Scientist: How does a small protein grip a surface where aromatic and aliphatic side chains lie among charged ones? Covering the greasy parts helps, but buried charges need partners. The target is a histidine kinase, possibly just one domain, and the binder is a 77-residue minibinder.

The target sequence is MMKRSLLAVAFAVALTMPALARDFSVPKKDPAIAISIPDNWKIRDIDYGFSAASPGDDVYFYVESTQAKSVDKMMALNDAWMKDQKITPEGEAKITSVDQGPVKATIYNYKAKDENGPTNVSFTLIPAGDRLIMLTLWGSLDEQKKHDAEIDSILGSIRPAK

The starting binder is MEDSFLDEEYLKKQFERFKKEYPKAYKKAEKEVEKKGGLTPEEKEKRLIDLFEYKVMLYQRKYGGNIESFFDYLDKQ

This is the structural model for those sequences.
Amino acid sequence: MMKRSLLAVAFAVALTMPALARDFSVPKKDPAIAISIPDNWKIRDIDYGFSAASPGDDVYFYVESTQAKSVDKMMALNDAWMKDQKITPEGEAKITSVDQGPVKATIYNYKAKDENGPTNVSFTLIPAGDRLIMLTLWGSLDEQKKHDAEIDSILGSIRPAK
Amino acid sequence: MEDSFLDEEYLKKQFERFKKEYPKAYKKAEKEVEKKGGLTPEEKEKRLIDLFEYKVMLYQRKYGGNIESFFDYLDKQ
């Protein structure tokens, strides 16, 4: 038992606990963007990007690419995915644009219901050369508030790969 | 077919593999696409490739992995 070392370690840990995150390129080969995800989020790789889930599976991200600027195909996949997940949009998306910062983006935000009740789904479309990158954020507003700082960090980390 | 989620050449290669190696699954996809009727052979093939790509993408969103994982899943069905 390390009585005095435990006190020193506890104090040092409190002073040296940085936020830890991993960098990801999307796609993995010939990347268009880079994004950073906190280490304690669960990552699953896919051919066209990856998914991430917050601790406790409260909030889900999908970061995905296409070879062409195919808004219609991305949104058709999103419609099929929402149906498969039993996510029912409650009206039309609220559309906003981000034109300042390292990337341009269009955000389609849906109020919806899922199997657990009210939720929110947003699809962020990022033109990147001859690619279109999509970030999907799914979780109720209360669940997103639990992870506000991490979500802000993830979104703020999006940048061109070159 | 200008727009695809995967590389177009790669997607066509994987679709031909699906058609050749998974004839039961391919026949189910064919029946689904042909419900509308009146399709030219070219229109039918485009819809089949799109449907195949969607199935791969939905699988990967749900379970993770890659197209090889999707085919491994089909082998176990």
């Amino acid at each position: 038992m390390m009585k005095r070392s435990l006190l020193a370690v506890a104090f040092a840990v409190a002073l040296t606990m940085p936020a830890l995150a991993r960098d990801f390129s999307v796609p993995k080969k010939d990347p268009a963007i880079a994004i950073s995800i906190p280490d304690n989020w669960k990552i699953r790789d896919i051919d066209y990007g990856f998914s991430a889930a917050s601790p406790g599976d409260d909030v889900y991200f999908y970061v995905e690419s296409t070879q062409a600027k195919s808004v219609d195909k991305m949104m058709a996949l999103n419609d099929a995915w929402m149906k498969d997940q039993k996510i029912t949009p409650e009206g039309e998306a609220k559309i906003t644009s981000v034109d300042q910062g390292p990337v341009k983006a269009t955000i389609y935000n849906y109020k919806a219901k899922d199997e657990n009740g009210p939720t929110n789904v947003s699809f962020t479309l990022i033109p990147a050369g001859d690619r279109l990158i999509m970030l999907t954020l799914w979780g109720s507003l209360d669940e997103q508030k639990k992870h506000d700082a991490e979500i802000d960090s993830i979104l703020g980390s999006i940048r061109p790969a070159k | 077919m200008e727009d695809s989620f995967l590389d177009e050449e790669y997607l066509k290669k994987q679709f031909e593999r699906f058609k050749k190696e998974y004839p039961k699954a391919y026949k189910k996809a064919e029946k689904e696409v042909e419900k509308k009727g009146g399709l030219t052979p070219e229109e039918k093939e485009k819809r089949l490739i799109d449907l195949f790509e969607y199935k791969v993408m939905l699988y990967q969103r749900k379970y993770g992995g890659n197209i090889e994982s999707f085919f491994d899943y089909l082998d176990k069905q």

Colleague: All structures and outcomes here are model predictions, not experimental results. The binder's third helix supplies most contacts, helped by its N-terminal loop. Each variant is compared with the parent sequence, the best design so far.

Scientist: Binder D3 touches target S70 and K73, while R61 lies against target Y62 and W81, pairs with E64 and hydrogen-bonds to N78. Would D3S/R61W make the binder better?

Colleague: Probably not; it looks far worse, with no reliable placement predicted. Tryptophan cannot pair with target E64 and may be too bulky, though D3S could contribute.

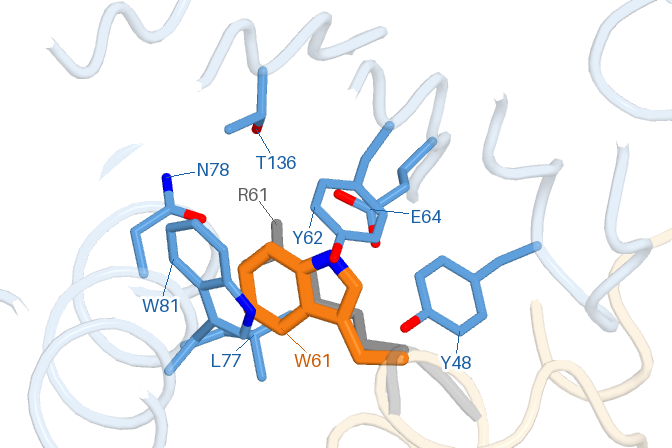
R61W overlaid on the earlier pose near target Y62, E64 and W81, with the old side chain gray, the new orange and target residues blue. In every panel, a dashed line is a polar contact in that particular model; some don't hold up in repeat predictions, and the text doesn't count them.

Scientist: Binder F5 rests on target T66, K73, M74 and L77. What would you expect F5L/R61K to do to binding?

Colleague: Probably strengthen it, so this becomes the parent sequence. L5 moves to target D47 and Y48. K61 keeps arginine's partners and adds a hydrogen bond to target T136. A slimmer cation may fit better, but either replacement could be responsible.

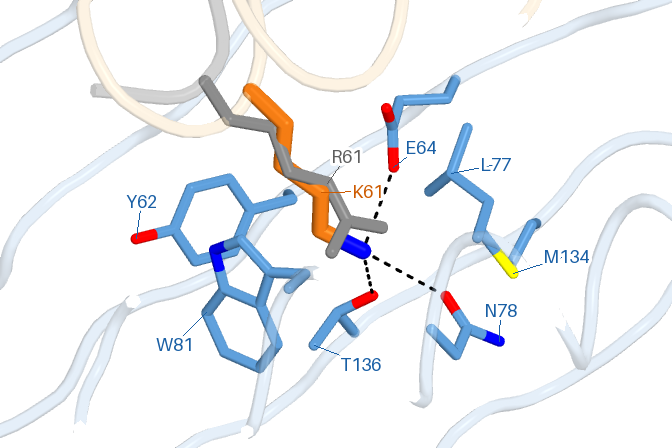
R61K among target Y62, E64, N78, W81 and T136.

Scientist: Binder S4 grazes target K29; Y54 covers target A76 and L77 and hydrogen-bonds to the A76 backbone. Is S4L/Y54I predicted to bind more weakly or more strongly?

Colleague: More weakly, most likely. L4 finds no lasting partner, and I54 only skims the target helix. Losing tyrosine's reach and hydroxyl plausibly matters.

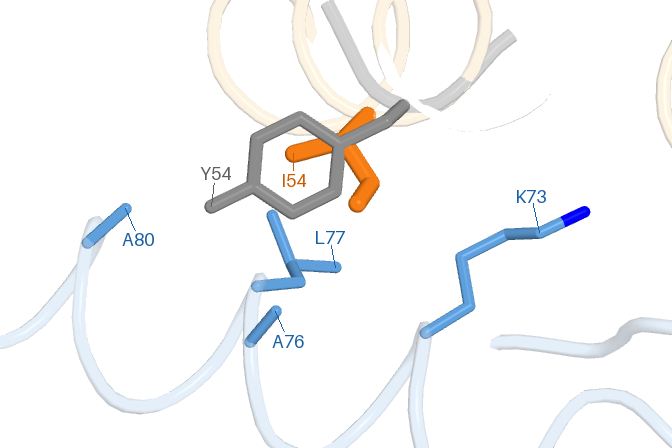
Y54I beside target K73, A76 and L77.

Scientist: Binder M1, like S4, brushes target K29. Does M1H/S4L compromise predicted binding?

Colleague: Yes, severely, the predictions say. H1 settles against target K29, L4 again lacks a partner, and binder L5 leaves target D47. These small changes don't explain so large a drop.

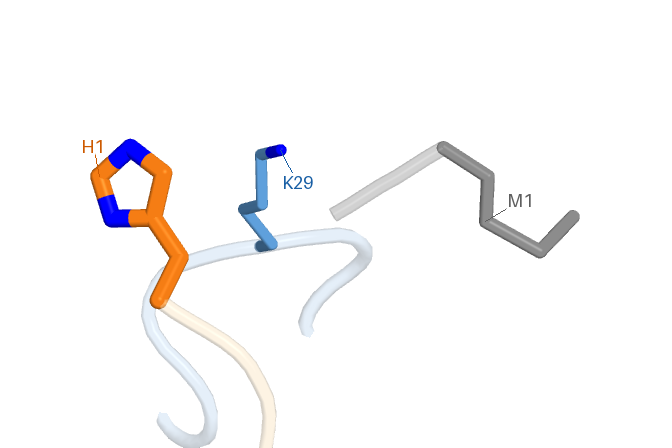
M1H near target K29, with the old binder overlaid on the new pose.

Scientist: Binder Y10 has no stable target contact, and K62 leans on target D84. What does Y10E/K62S do to the modelled affinity?

Colleague: It is predicted to raise it, and both replacements carry forward. S62 hydrogen-bonds to target D84 and, through backbone, Q85, while E10 stays off the interface. A short hydroxyl may suit this polar edge, although its effect isn't isolated.

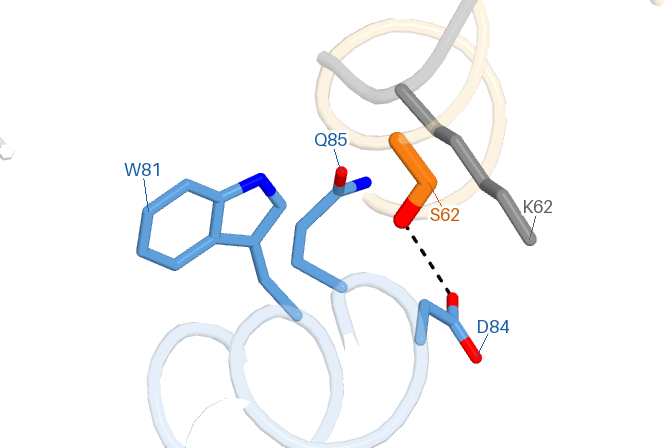
K62S beside target D84 and Q85.

Scientist: Binder E53 touches target Y48 and pairs with K69. Q60 sits on target I46 and hydrogen-bonds to D47's side chain and backbone. Would one expect poorer binding from E53D/Q60M?

Colleague: Yes, weaker binding is predicted. The binder shifts, D53 loses its partners, and M60 keeps the packing without the hydrogen bonds. Target D47 probably prefers a polar neighbor.

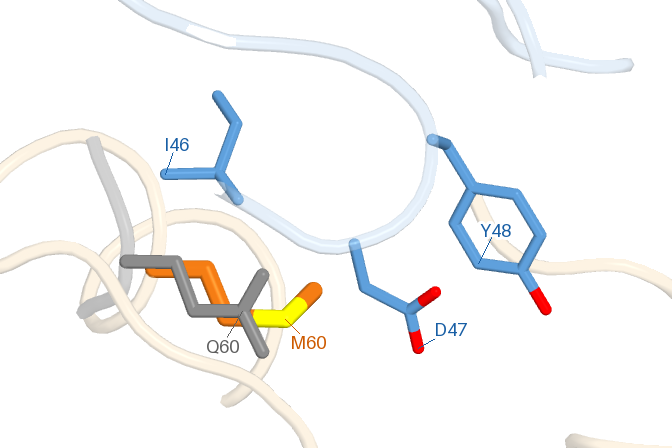
Q60M against target I46 and D47.

Scientist: Binder E2 sits near the like-charged target D45, and K61 bridges to target E64 between Y62 and W81. Would E2R/K61A improve things?

Colleague: Probably not; it looks much worse, and no dependable complex emerges. Any charge relief from E2R seems outweighed by alanine leaving the pocket empty and target E64 unpaired.

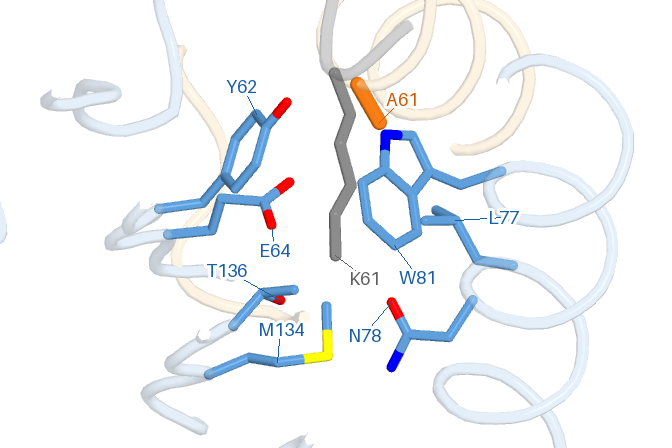
K61A overlaid on the earlier pose near target Y62, E64 and W81.

Scientist: With binder E2 still near target D45, and E53 on target Y48 and K69, what would you expect from E2D/E53A?

Colleague: Probably no real change in predicted binding, so the parent sequence stays. Neither new residue holds a target contact. The K69 salt bridge seems dispensable, which points toward Q60M in the earlier E53D/Q60M loss.

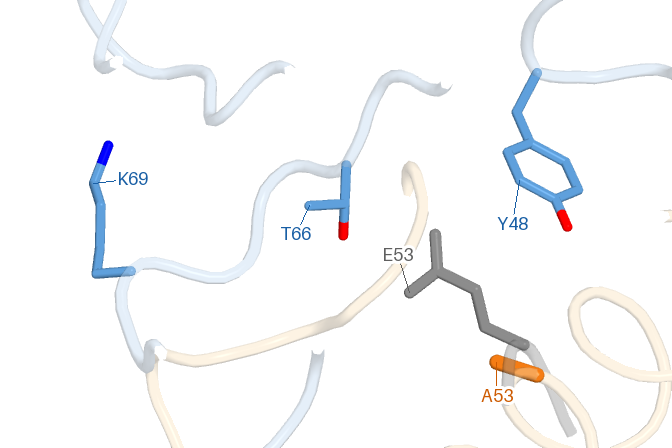
E53A near target Y48 and K69.

Scientist: Binder L5 lies on target D47 and Y48, and K61 hydrogen-bonds to target N78 and T136. Would L5I/K61N be expected to come out weaker or stronger?

Colleague: Much weaker, most likely, with no trustworthy binding position. Asparagine is polar but neutral, and probably too short for target E64. Isoleucine's branching may also disturb the loop.

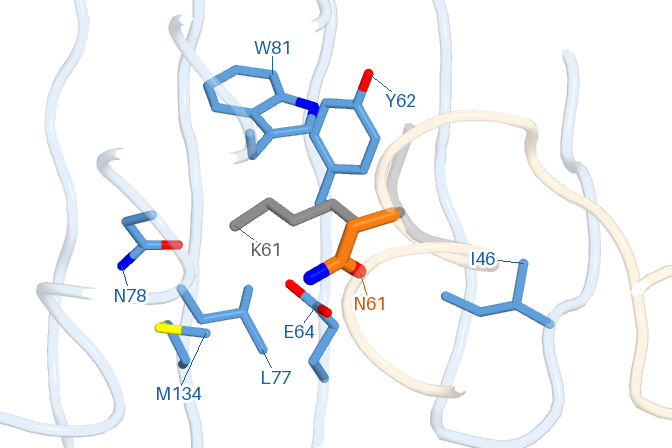
K61N overlaid on the earlier pose near target E64, N78 and W81.

Scientist: Binder D50 only skirts target K69 and K73, and I67 makes a backbone hydrogen bond to target D47. Does D50S/I67K compromise modelled binding?

Colleague: Yes, it is predicted to. K67 keeps that bond and S50 grazes target K73, but the binder repositions and L5 leaves target D47 and Y48. Removing an acid near target lysines might hurt, but the contacts give no clear cause.

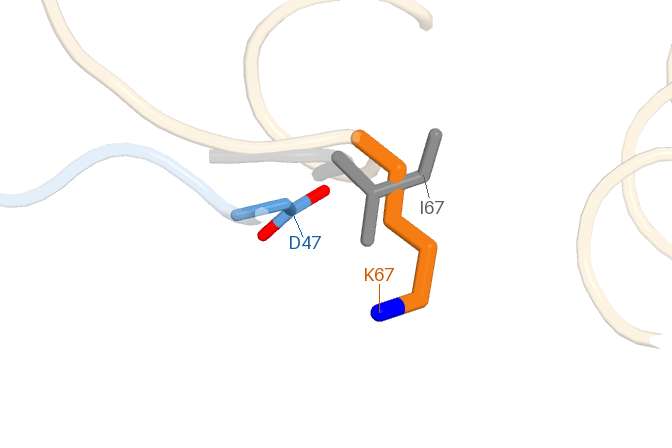
I67K beside target D47.

Scientist: Binder M1 now has no persistent contact, and L58 rests on target A80 and W81. What does M1H/L58V do to the computed affinity?

Colleague: It raises the predicted affinity, giving a new parent sequence. V58 keeps both contacts and adds target D84, while H1 brushes target K73. The binder shifts: D3 pairs with target K73, and L5 bonds to the Q67 backbone. The smaller valine may allow closer seating, though H1 could contribute.

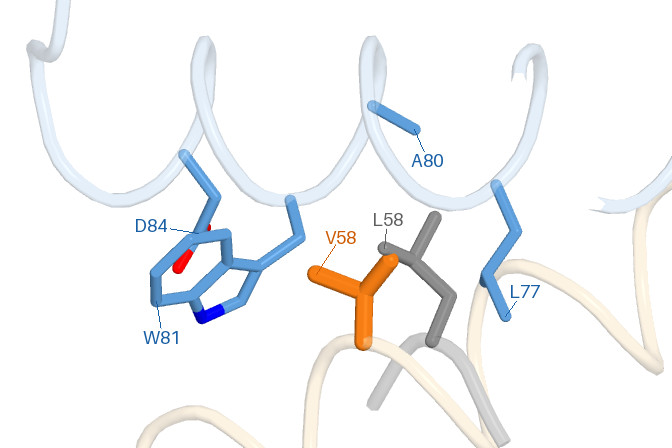
L58V against target A80, W81 and D84.

Scientist: Binder L5 now nestles among target A68, K73, M74 and L77, and K61 still pairs with target E64. Would one expect poorer binding from L5F/K61F?

Colleague: Yes, far weaker binding is predicted, with no credible docking. The starting binder accommodated F5, so suspicion falls on F61, which offers target E64 no charge.

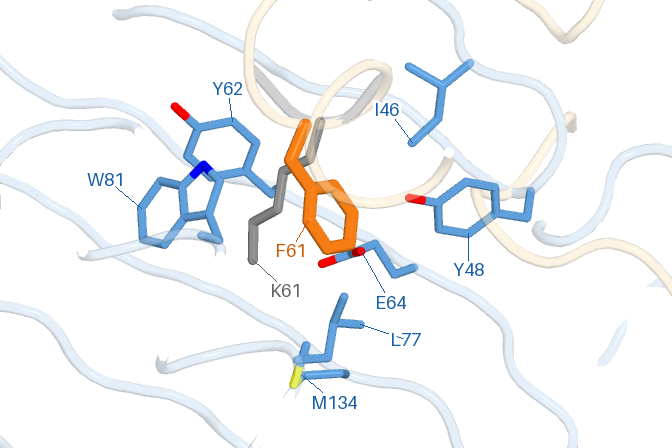
K61F overlaid on the earlier pose near target Y62, E64 and W81.

Scientist: Binder D3 forms a salt bridge with target K73, as K61 does with target E64. Would D3N/K61M make the binder better?

Colleague: Probably not; it looks far worse, and the predicted placement becomes unreliable. Both replacements roughly preserve shape while removing charge. Methionine mimics lysine's hydrocarbon stem, suggesting that packing alone is insufficient, although D3N clouds the comparison.

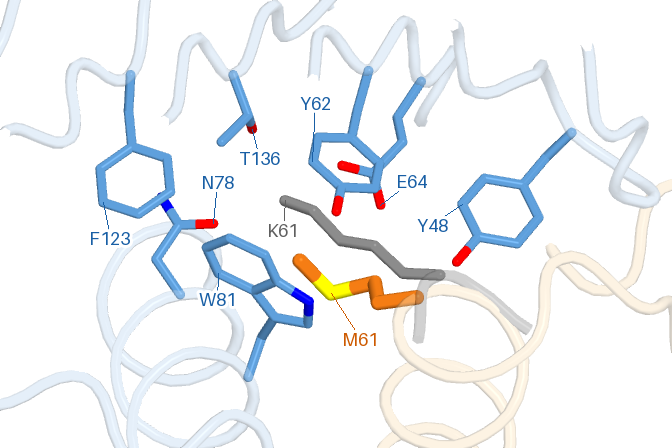
K61M overlaid on the earlier pose near target Y62, E64, W81 and T136.

Scientist: Binder D7 just reaches target Q67, and K61 occupies the pocket at target E64. What would you expect D7G/K61E to do to binding?

Colleague: Probably weaken it greatly; no convincing complex is predicted. Glutamate would face another acid, and glycine may also loosen the loop.

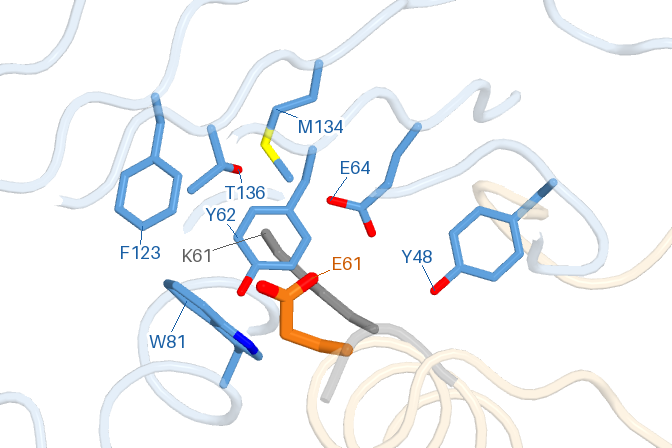
K61E overlaid on the earlier pose near target E64, W81 and T136.

Scientist: Binder E53 now pairs with target K73, and S62 hydrogen-bonds to target D84 and Q85. Is E53R/S62E predicted to be weaker or stronger?

Colleague: Far weaker, most likely, again without a dependable pose. Each replacement could bring like charges together, R53 with target K73 and E62 with target D84.

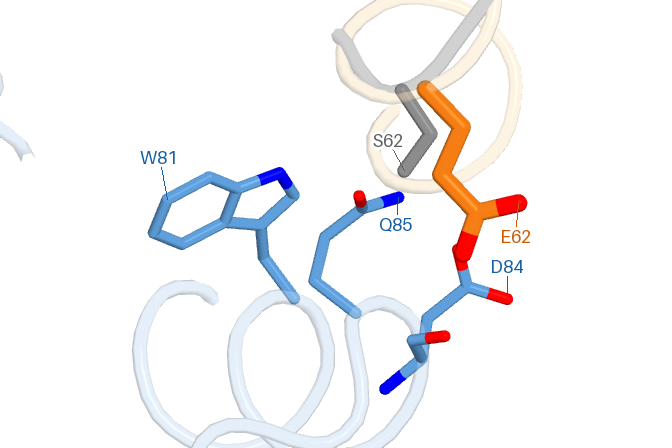
S62E overlaid on the earlier pose near target D84 and Q85.

Scientist: Binder S4 lightly touches target Q67, A68 and K73, while L5 fills the patch by target M74 and L77. Does S4H/L5V compromise computed binding?

Colleague: Yes, heavily, by prediction. The pose changes, leaving H4 and V5 in glancing contact around target D47, and binder D3 and E53 lose their bridges to target K73. Valine may be too short to anchor the loop, or histidine may redirect it.

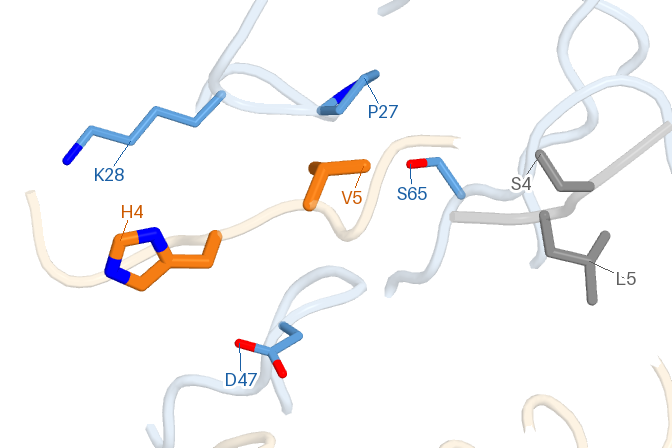
S4H/L5V near target K28 and D47, with the old binder overlaid on the new pose.

Scientist: Binder M57 lies on target Y48 and L77, with a backbone hydrogen bond to Y48, and Q60 hydrogen-bonds to target D47. What does M57P/Q60K do to predicted affinity?

Colleague: It is expected to reduce it sharply. P57 keeps only target L77, and K60 trades glutamine's hydrogen bonds for a salt bridge with target D47. Proline probably distorts the helix, so lysine is hard to judge.

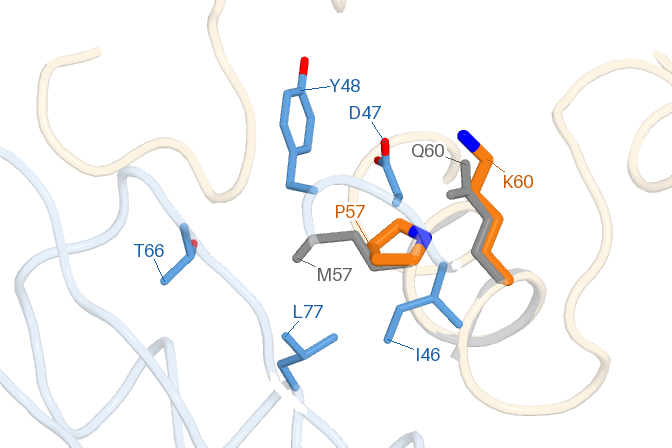
M57P/Q60K near target D47, Y48 and L77.

Scientist: Binder D3 holds target K73, and L6 rests on target Y48. Would one expect poorer binding from D3M/L6N?

Colleague: Yes, much poorer binding is expected. M3 merely grazes target D47. N6 hydrogen-bonds to the backbone of target S65 and T66, but binder L5 leaves target A68 and K73. The new bonds apparently cannot repay the loop's lost anchors.

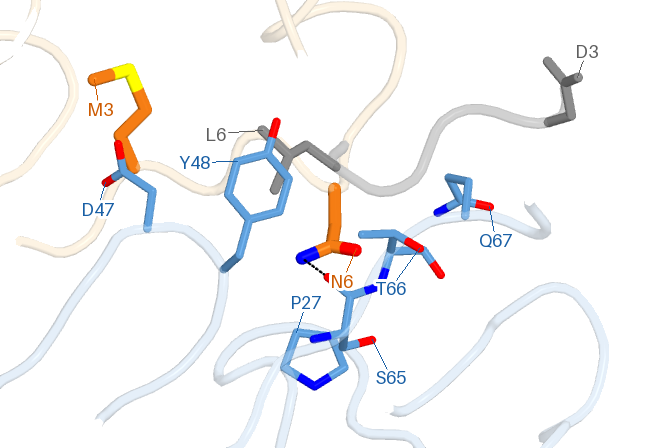
D3M/L6N near target D47, S65 and T66, with the old binder overlaid on the new pose.

Scientist: Which design comes out best overall?

Colleague: The one carrying M1H/F5L/Y10E/L58V/R61K/K62S, predicted to bind far better than the start, with a confidently modelled interface.

Its sequence is HEDSLLDEEELKKQFERFKKEYPKAYKKAEKEVEKKGGLTPEEKEKRLIDLFEYKVMVYQKSYGGNIESFFDYLDKQ

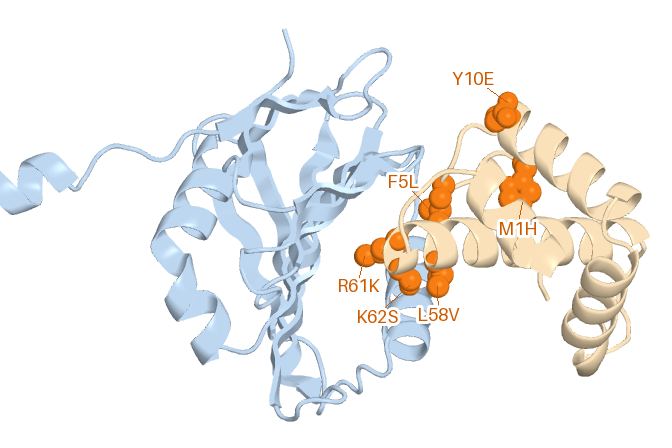
The final complex, with the target pale blue, the binder pale orange and side chains that differ from the start as orange spheres.

Scientist: So what does this target want from a binder?

Colleague: Replacements came in pairs, so individual roles are inferences. Above all, the predictions favor a long cation at binder position 61, preferably lysine, reaching target E64 between Y62 and W81. Every variant with a neutral or acidic residue there loses its reliable pose.

Around it, they favor binder M57 and Y54 covering target L77, a compact V58 on target W81, an amide at 60 for target D47, and serine at 62 for target D84 and Q85. In the loop, binder L5 fills the patch by target M74, and L6 covers target Y48. Binder acids D3, D50 and E53 surround target K73, although E53 looked dispensable in an earlier pose.

The predictions argue against like charges facing target E64, K73 or D84, proline in the contact helix, and β-branched residues at binder position 5.